# Recognizing a helix-and-loop surface on bacterial cytidine deaminase

The site on this bacterial cytidine deaminase posed a problem of mixed chemistry. Across a helix and several loops, charged side chains lay among exposed leucines, a proline and tyrosines. An antibody had to cover the nonpolar patches while finding partners for the polar groups it would cut off from water.

Target sequence: MKQGIKEALKARENAYAPYSNFKVGAAILMKDGKYIYGANIENASFGLSNCAERSALFSALSQGYKKEDIKEFFVIANSKTAISPCGACRQVINELVPKEVKITLSNLDATAIKETNSTELLPFAFEDF

Starting antibody Fv: VH: EVQLVESGGGLIQPGGSLRLSCVVSGFSISRNEMSWIRQAPGKGLEWVSVIKVDGKTLYADSVKGRFTISRDSSQNTLYLQMNSLRAEDTAVYYCARLDGSKPAWGQGTLVTVSS VL: DIQMTQSPSPLSASVGDRVTITCQASQDIGFNLNWYQQKPGKAPKLLIHDGFLPKAGVPSRFSGSGSGTDFTFTISSLQPEDIATYYCQQSQGYPYTFGGGTKVEIK

Every structure and binding effect described here was a computational prediction, not a measurement. HC and LC mark the antibody's heavy and light chains, each numbered sequentially, and residues without either label belong to the target. Each design was made from, and compared with, the best so far, called the incumbent.

In the starting model, HC Glu33 hydrogen-bonded to Asn21, HC Lys102 to Asn14, and LC Asn32 to Asn78. Salt bridges joined HC Asp99 to Lys23 and LC Asp50 to Arg12. HC Val53 lay against Pro18 and Tyr19, while LC Phe31, LC Phe52 and LC Leu53 gathered around Leu108.

## The loops bearing Asn21 and Asn78

Design 1 changed HC glutamate 33 to leucine and LC asparagine 32 to histidine, and it greatly underperformed the starting antibody in silico. The old side chains had hydrogen-bonded to Asn21 and Asn78, respectively. The edited antibody could not be placed reliably on the target, so neither new contacts nor blame could be assigned.

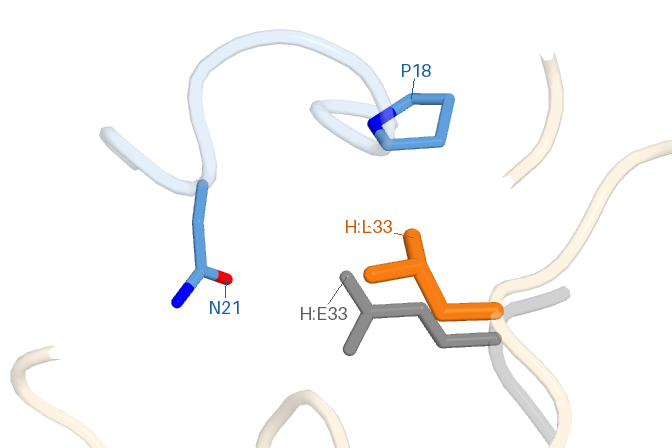
HC glutamate 33 to leucine near Pro18 and Asn21, with the old side chain gray, the new one orange and target residues blue. Here and below, any dashes link polar atoms that lie close in one sampled model; a bond that most other predictions lack is treated as absent in the text.

Design 2, HC glycine 55 to leucine with LC glycine 30 to isoleucine, was expected to enhance affinity. Neither glycine had made a lasting contact, nor did HC Leu55. LC Ile30, however, rested against Ser79, and the neighboring LC Phe31 gained a backbone hydrogen bond with Asn78. A branched side chain may have both filled space and steadied CDR-L1, although the edits were not tested apart. Both were carried forward in the new incumbent.

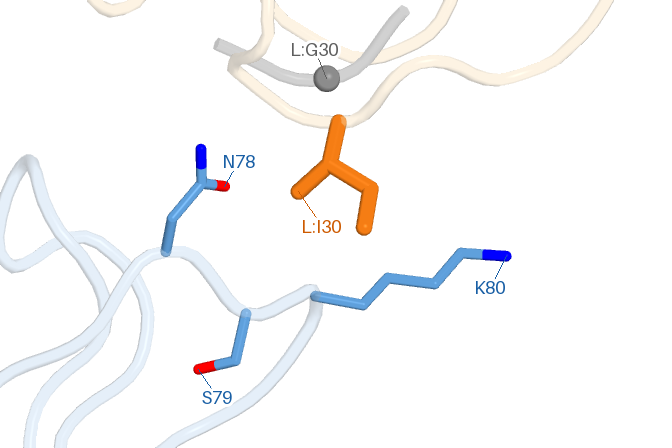
LC glycine 30 to isoleucine, with Asn78, Ser79 and Lys80.

## The helix and the Leu108 patch

Changing LC asparagine 32 to arginine and LC leucine 53 to methionine, in design 3, was expected to reduce affinity sharply. The incumbent's amide had bonded to Asn78, and its leucine had touched Leu9 on the helix. No dependable bound structure emerged to explain the loss.

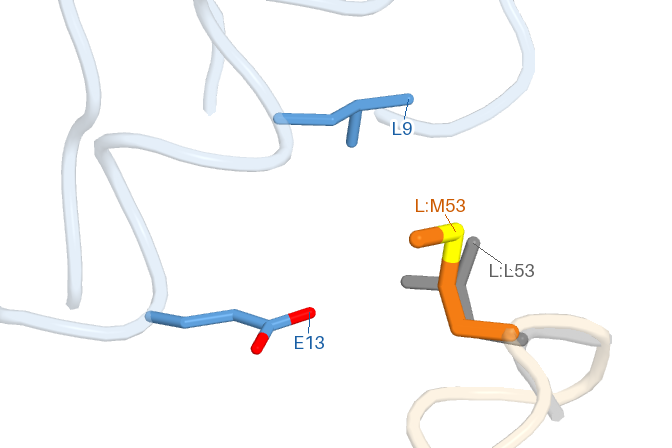
LC leucine 53 to methionine, with Leu9 and Glu13.

Design 4 combined LC aspartate 50 to histidine with LC phenylalanine 52 to arginine and underperformed by a wide margin in silico. The aspartate had paired with Arg12, hydrogen-bonded to Asn78 and touched Leu108, while the ring had covered Leu108 and Asp109. The new complex was too uncertain to read, but making CDR-L2 more positive near Arg12 was a plausible liability.

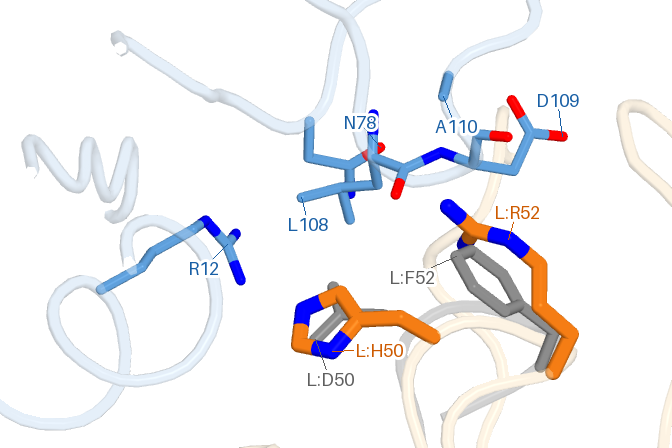
LC aspartate 50 to histidine and LC phenylalanine 52 to arginine, with Arg12, Asn78, Leu108 and Asp109.

With HC aspartate 99 to leucine and LC phenylalanine 52 to lysine, design 5 underperformed in silico. HC Leu99 touched Asn21 but could not keep the salt bridge to Lys23. LC Lys52 formed a salt bridge to Asp109 while giving up Leu108. The new ion pair apparently did not repay the combined losses.

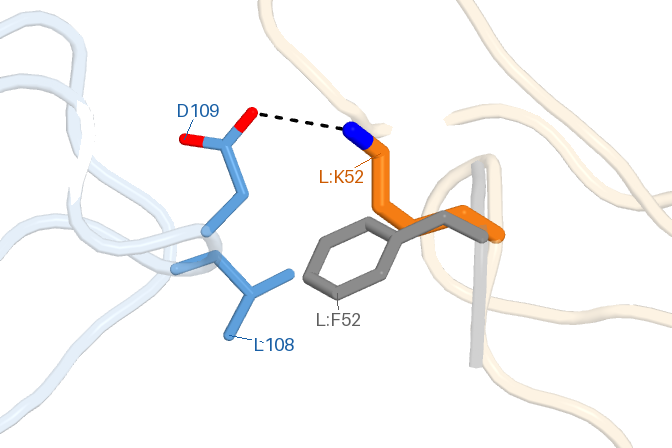
LC phenylalanine 52 to lysine beside Leu108 and Asp109.

Design 6 changed HC valine 53 to glutamine and LC phenylalanine 31 to asparagine, a pairing expected to reduce affinity. The glutamine stayed against Pro18 and Tyr19 and added a hydrogen bond to the Pro18 backbone. The asparagine only grazed Asn78, Leu108 and Asp109, which the ring had covered. Losing that cover probably outweighed the added bond.

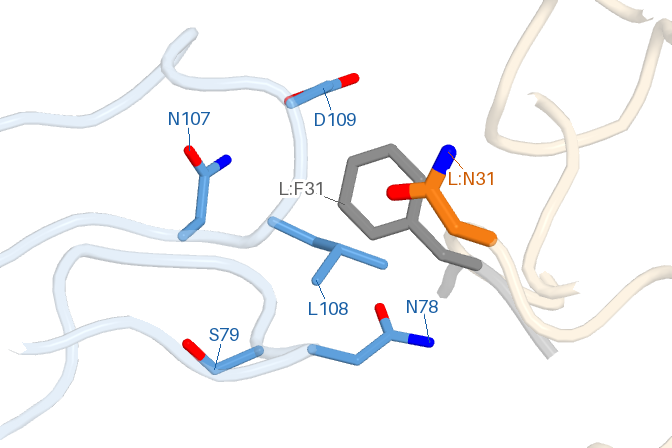
LC phenylalanine 31 to asparagine, with Asn78, Leu108 and Asp109.

## The light chain around Asn78

Design 7, HC arginine 31 to phenylalanine with LC isoleucine 30 to valine, roughly matched the incumbent in silico and was not retained. HC Arg31 had merely brushed Tyr16 and Pro18, and its replacement brushed only Tyr16. LC Val30 met Asn78 and Lys80 as well as the isoleucine's partner, Ser79, suggesting that either branched side chain could serve.

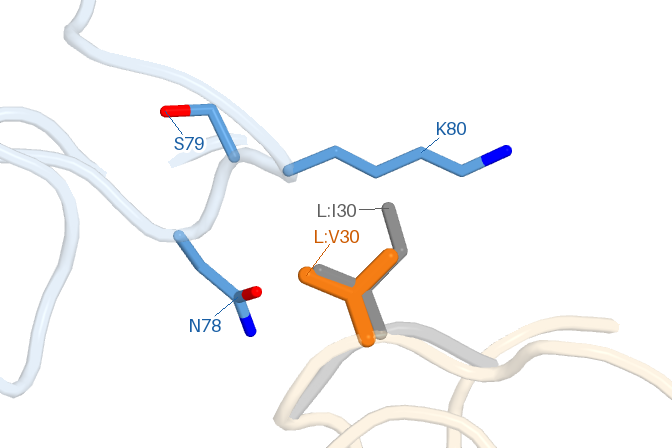
LC isoleucine 30 to valine beside Asn78, Ser79 and Lys80.

In design 8, LC aspartate 50 to alanine and LC tyrosine 96 to phenylalanine were expected to reduce affinity greatly. Alanine lost the Arg12 salt bridge and the Asn78 hydrogen bond, and scarcely reached Leu108. The other edit removed only a glancing contact with Asn21. The carboxylate, which had linked the target's helix to one of its loops, was thus the likelier cause.

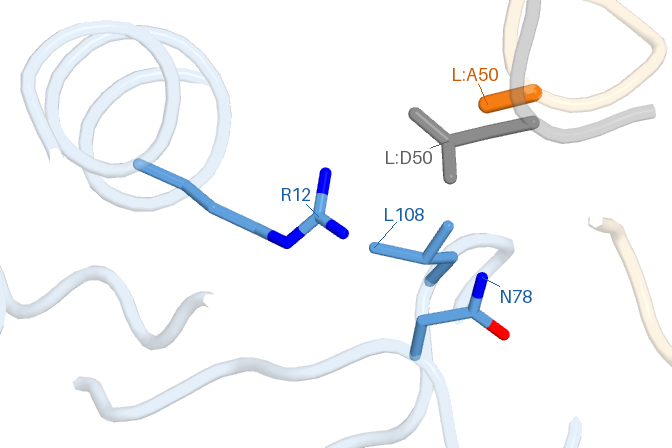
LC aspartate 50 to alanine, with Arg12, Asn78 and Leu108.

Design 9 carried LC phenylalanine 31 to glycine and LC glycine 51 to alanine, and it underperformed in silico. LC Gly31 kept the backbone hydrogen bond with Asn78 but had no side chain to lay over Asn78, Leu108 and Asp109. LC position 51 made no persistent contact in either form. The contacts pointed to the missing ring, though a change in loop shape could not be excluded.

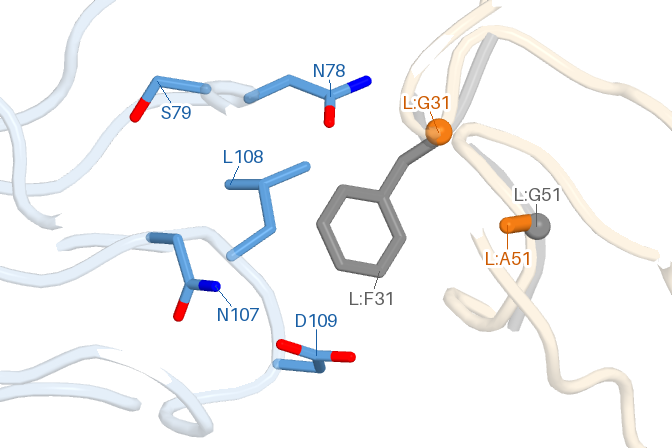
LC phenylalanine 31 to glycine and LC glycine 51 to alanine, with Asn78, Leu108 and Asp109.

## From the helix to Pro18 and Lys23

Design 10 changed HC glutamate 33 to asparagine and HC glycine 100 to tryptophan, and it outperformed the incumbent in silico. In the incumbent, the glutamate had only skimmed Pro18 and Asn21, whereas the asparagine, able to donate a hydrogen bond, engaged the Pro18 backbone. Where glycine had hardly reached Lys23, tryptophan spread across Arg12, Glu13 and Lys23. Such charged residues have nonpolar stems, which probably suited a broad indole ring.

HC Ser101 also gained a hydrogen bond to Lys23, and LC Ile30 reached Lys80. The credit could not be divided between the edits, and both passed into the new incumbent.

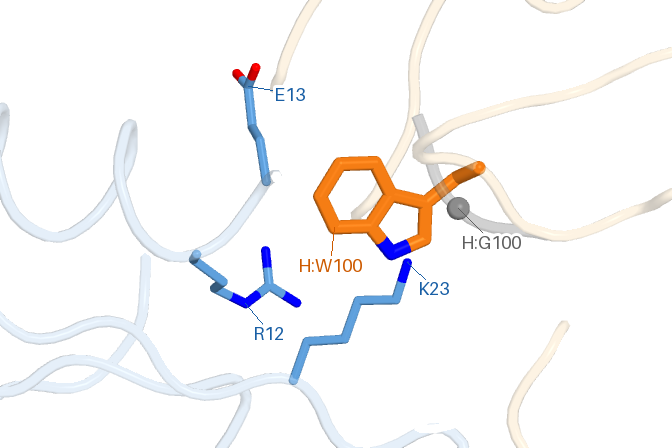
HC glycine 100 to tryptophan, with Arg12, Glu13 and Lys23.

LC aspartate 28 to glutamate and LC leucine 53 to phenylalanine, together in design 11, were expected to reduce affinity. The aspartate had formed a salt bridge with Lys80, but the longer glutamate made only faint contact, so charge alone seemed insufficient. The phenylalanine touched Leu108 in addition to the leucine's partner, Leu9, without rescuing the design.

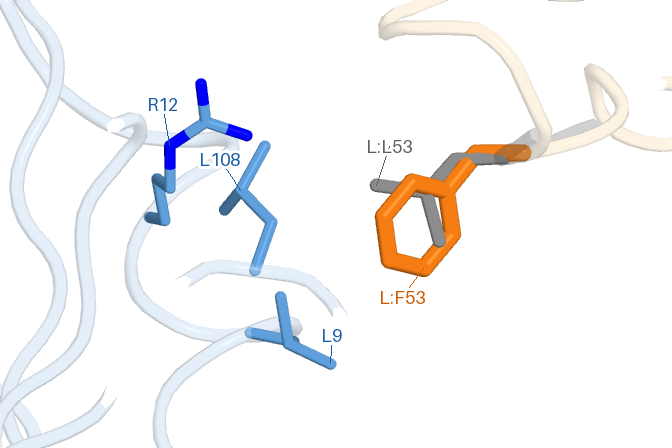
LC leucine 53 to phenylalanine near Leu9, Arg12 and Leu108.

Design 12, HC asparagine 33 to leucine with LC asparagine 32 to tyrosine, was expected to leave affinity about unchanged, and the incumbent stayed. Hydrogen bonds to Pro18 and Asn78 gave way to packing against the same residues, while LC Ser91 gained a backbone hydrogen bond with Asn21. Neither amide therefore appeared indispensable. The tolerance of HC Leu33 also cast suspicion on the histidine in design 1, although the surrounding sequence differed.

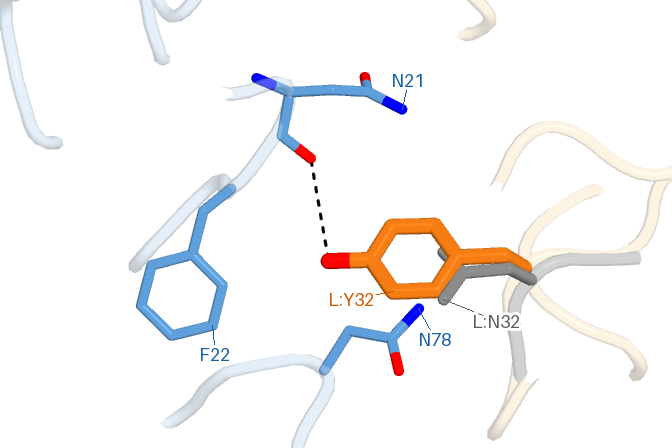
LC asparagine 32 to tyrosine, with Asn21, Phe22 and Asn78.

## The surfaces around Arg12 and Asp109

Design 13 changed LC phenylalanine 31 to tyrosine and LC leucine 53 to arginine and underperformed in silico. Tyrosine preserved the ring's packing and hydrogen-bonded to Asn107 and Asp109, but the backbone bond with Asn78 disappeared, as did the bond from LC Asp50 to Asn78. Arginine still touched Leu9 and paired with Glu13, yet it brought positive charge close to Arg12. Repulsion, the disturbance at Asn78, or both may have outweighed the new bonds.

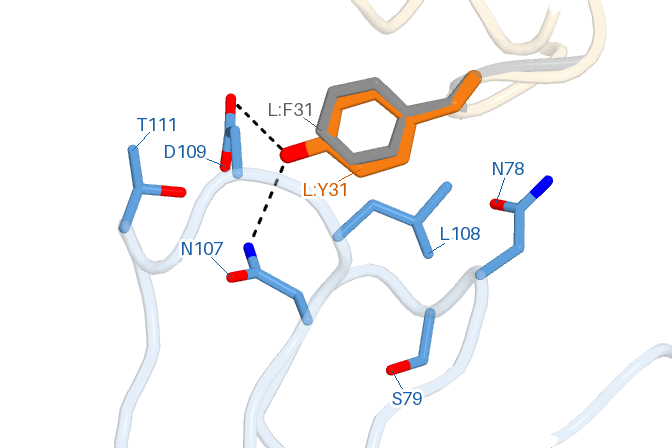
LC phenylalanine 31 to tyrosine, with Asn78, Asn107, Leu108 and Asp109.

For design 14, HC tryptophan 100 to phenylalanine and LC isoleucine 30 to valine were expected to reduce affinity. The smaller ring kept Arg12 and Lys23 but lost Glu13, which HC Ser101 now touched. Valine retained Ser79 and Lys80 and added Asn78. Because valine had been tolerated in design 7, the reduced aromatic surface was the more probable cause.

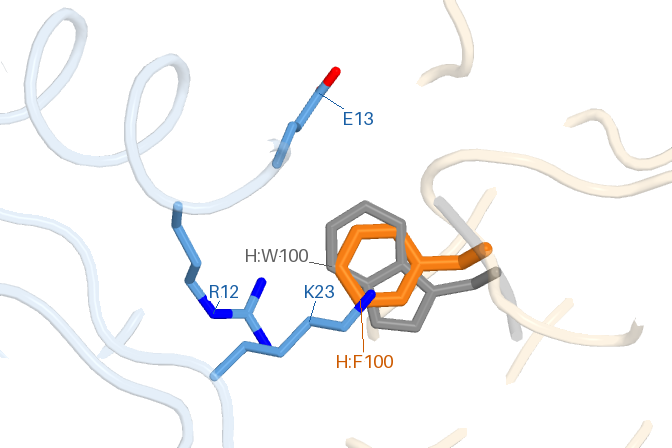
HC tryptophan 100 to phenylalanine beside Arg12, Glu13 and Lys23.

Design 15 paired HC serine 101 to asparagine with LC phenylalanine 31 to leucine and ran about level in silico, leaving the incumbent in place. The asparagine traded serine's hydrogen bond to Lys23 for bonds to the Glu13 and Ala15 backbone and lay against Glu13 and Lys23, while HC Asp99 lost its salt bridge. Leucine kept the backbone bond with Asn78 but, of the ring's packing partners, retained only Asp109. Gains and losses may have cancelled, or leucine may have been an adequate substitute.

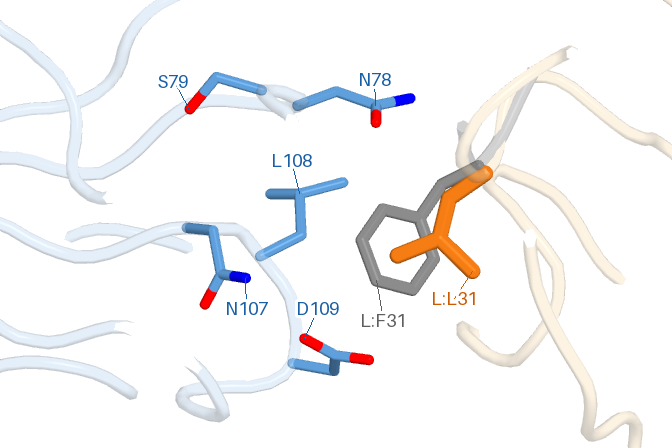
LC phenylalanine 31 to leucine, with Asn78, Leu108 and Asp109.

With LC phenylalanine 31 to proline and LC aspartate 50 to glutamate, design 16 underperformed in silico. Glutamate reproduced the aspartate's contacts with Arg12, Asn78 and Leu108. Proline, which has no backbone amide hydrogen, still touched Asn78 but lost the hydrogen bond and left Leu108 and Asp109, making it the stronger suspect.

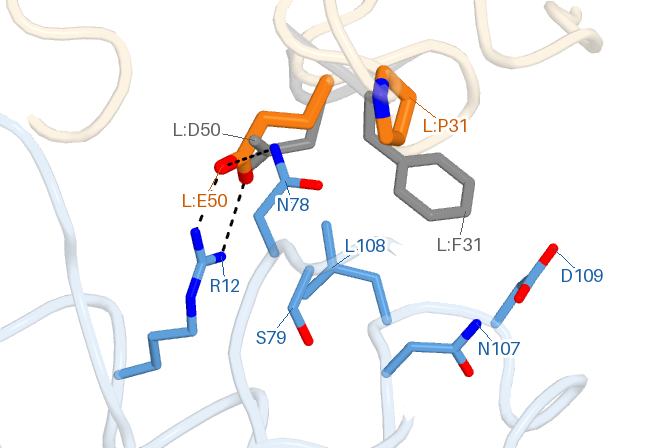
LC aspartate 50 to glutamate and LC phenylalanine 31 to proline, with Arg12, Asn78, Leu108 and Asp109.

## The whole interface

Design 10 was the best overall. It carried HC glycine 55 to leucine and LC glycine 30 to isoleucine from design 2, plus HC glutamate 33 to asparagine and HC glycine 100 to tryptophan. It far outperformed the starting antibody in silico, and its interface was predicted with moderate confidence.

Final sequence: VH: EVQLVESGGGLIQPGGSLRLSCVVSGFSISRNNMSWIRQAPGKGLEWVSVIKVDLKTLYADSVKGRFTISRDSSQNTLYLQMNSLRAEDTAVYYCARLDWSKPAWGQGTLVTVSS VL: DIQMTQSPSPLSASVGDRVTITCQASQDIIFNLNWYQQKPGKAPKLLIHDGFLPKAGVPSRFSGSGSGTDFTFTISSLQPEDIATYYCQQSQGYPYTFGGGTKVEIK

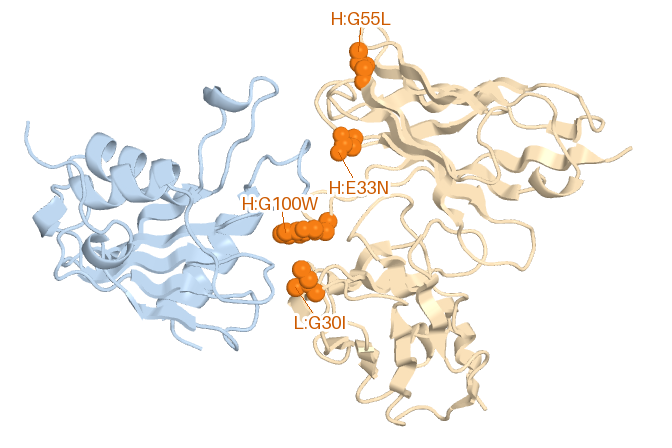
The final complex, with the target pale blue, the antibody pale orange and side chains that differ from the start as orange spheres.

Because edits always came in pairs, the preferences at single positions remained inferences. On the light chain, the predictions favored a carboxylate at LC position 50 to join Arg12 and Asn78, and a short acid, LC Asp28, opposite Lys80. Around these they favored nonpolar cover: LC Phe31 and LC Phe52 over Leu108 and Asp109, LC Leu53 against Leu9, and a branched side chain at LC position 30 against Ser79.

On the heavy chain, they favored the broad ring of HC Trp100 across Arg12, Glu13 and Lys23, with polar support from HC Asp99 and HC Ser101, and they retained HC Val53 against Pro18 and Tyr19. HC position 33 and LC position 32 accepted either asparagines that hydrogen-bonded or a leucine and tyrosine that packed.

The predictions disfavored designs that removed the acid facing Arg12, added positive charge to CDR-L2, placed histidine or arginine at LC position 32, or put a small or polar residue at LC position 31. New hydrogen bonds and salt bridges were generally a poor bargain when they cost the cover over Leu108 or the bonds to Asn78.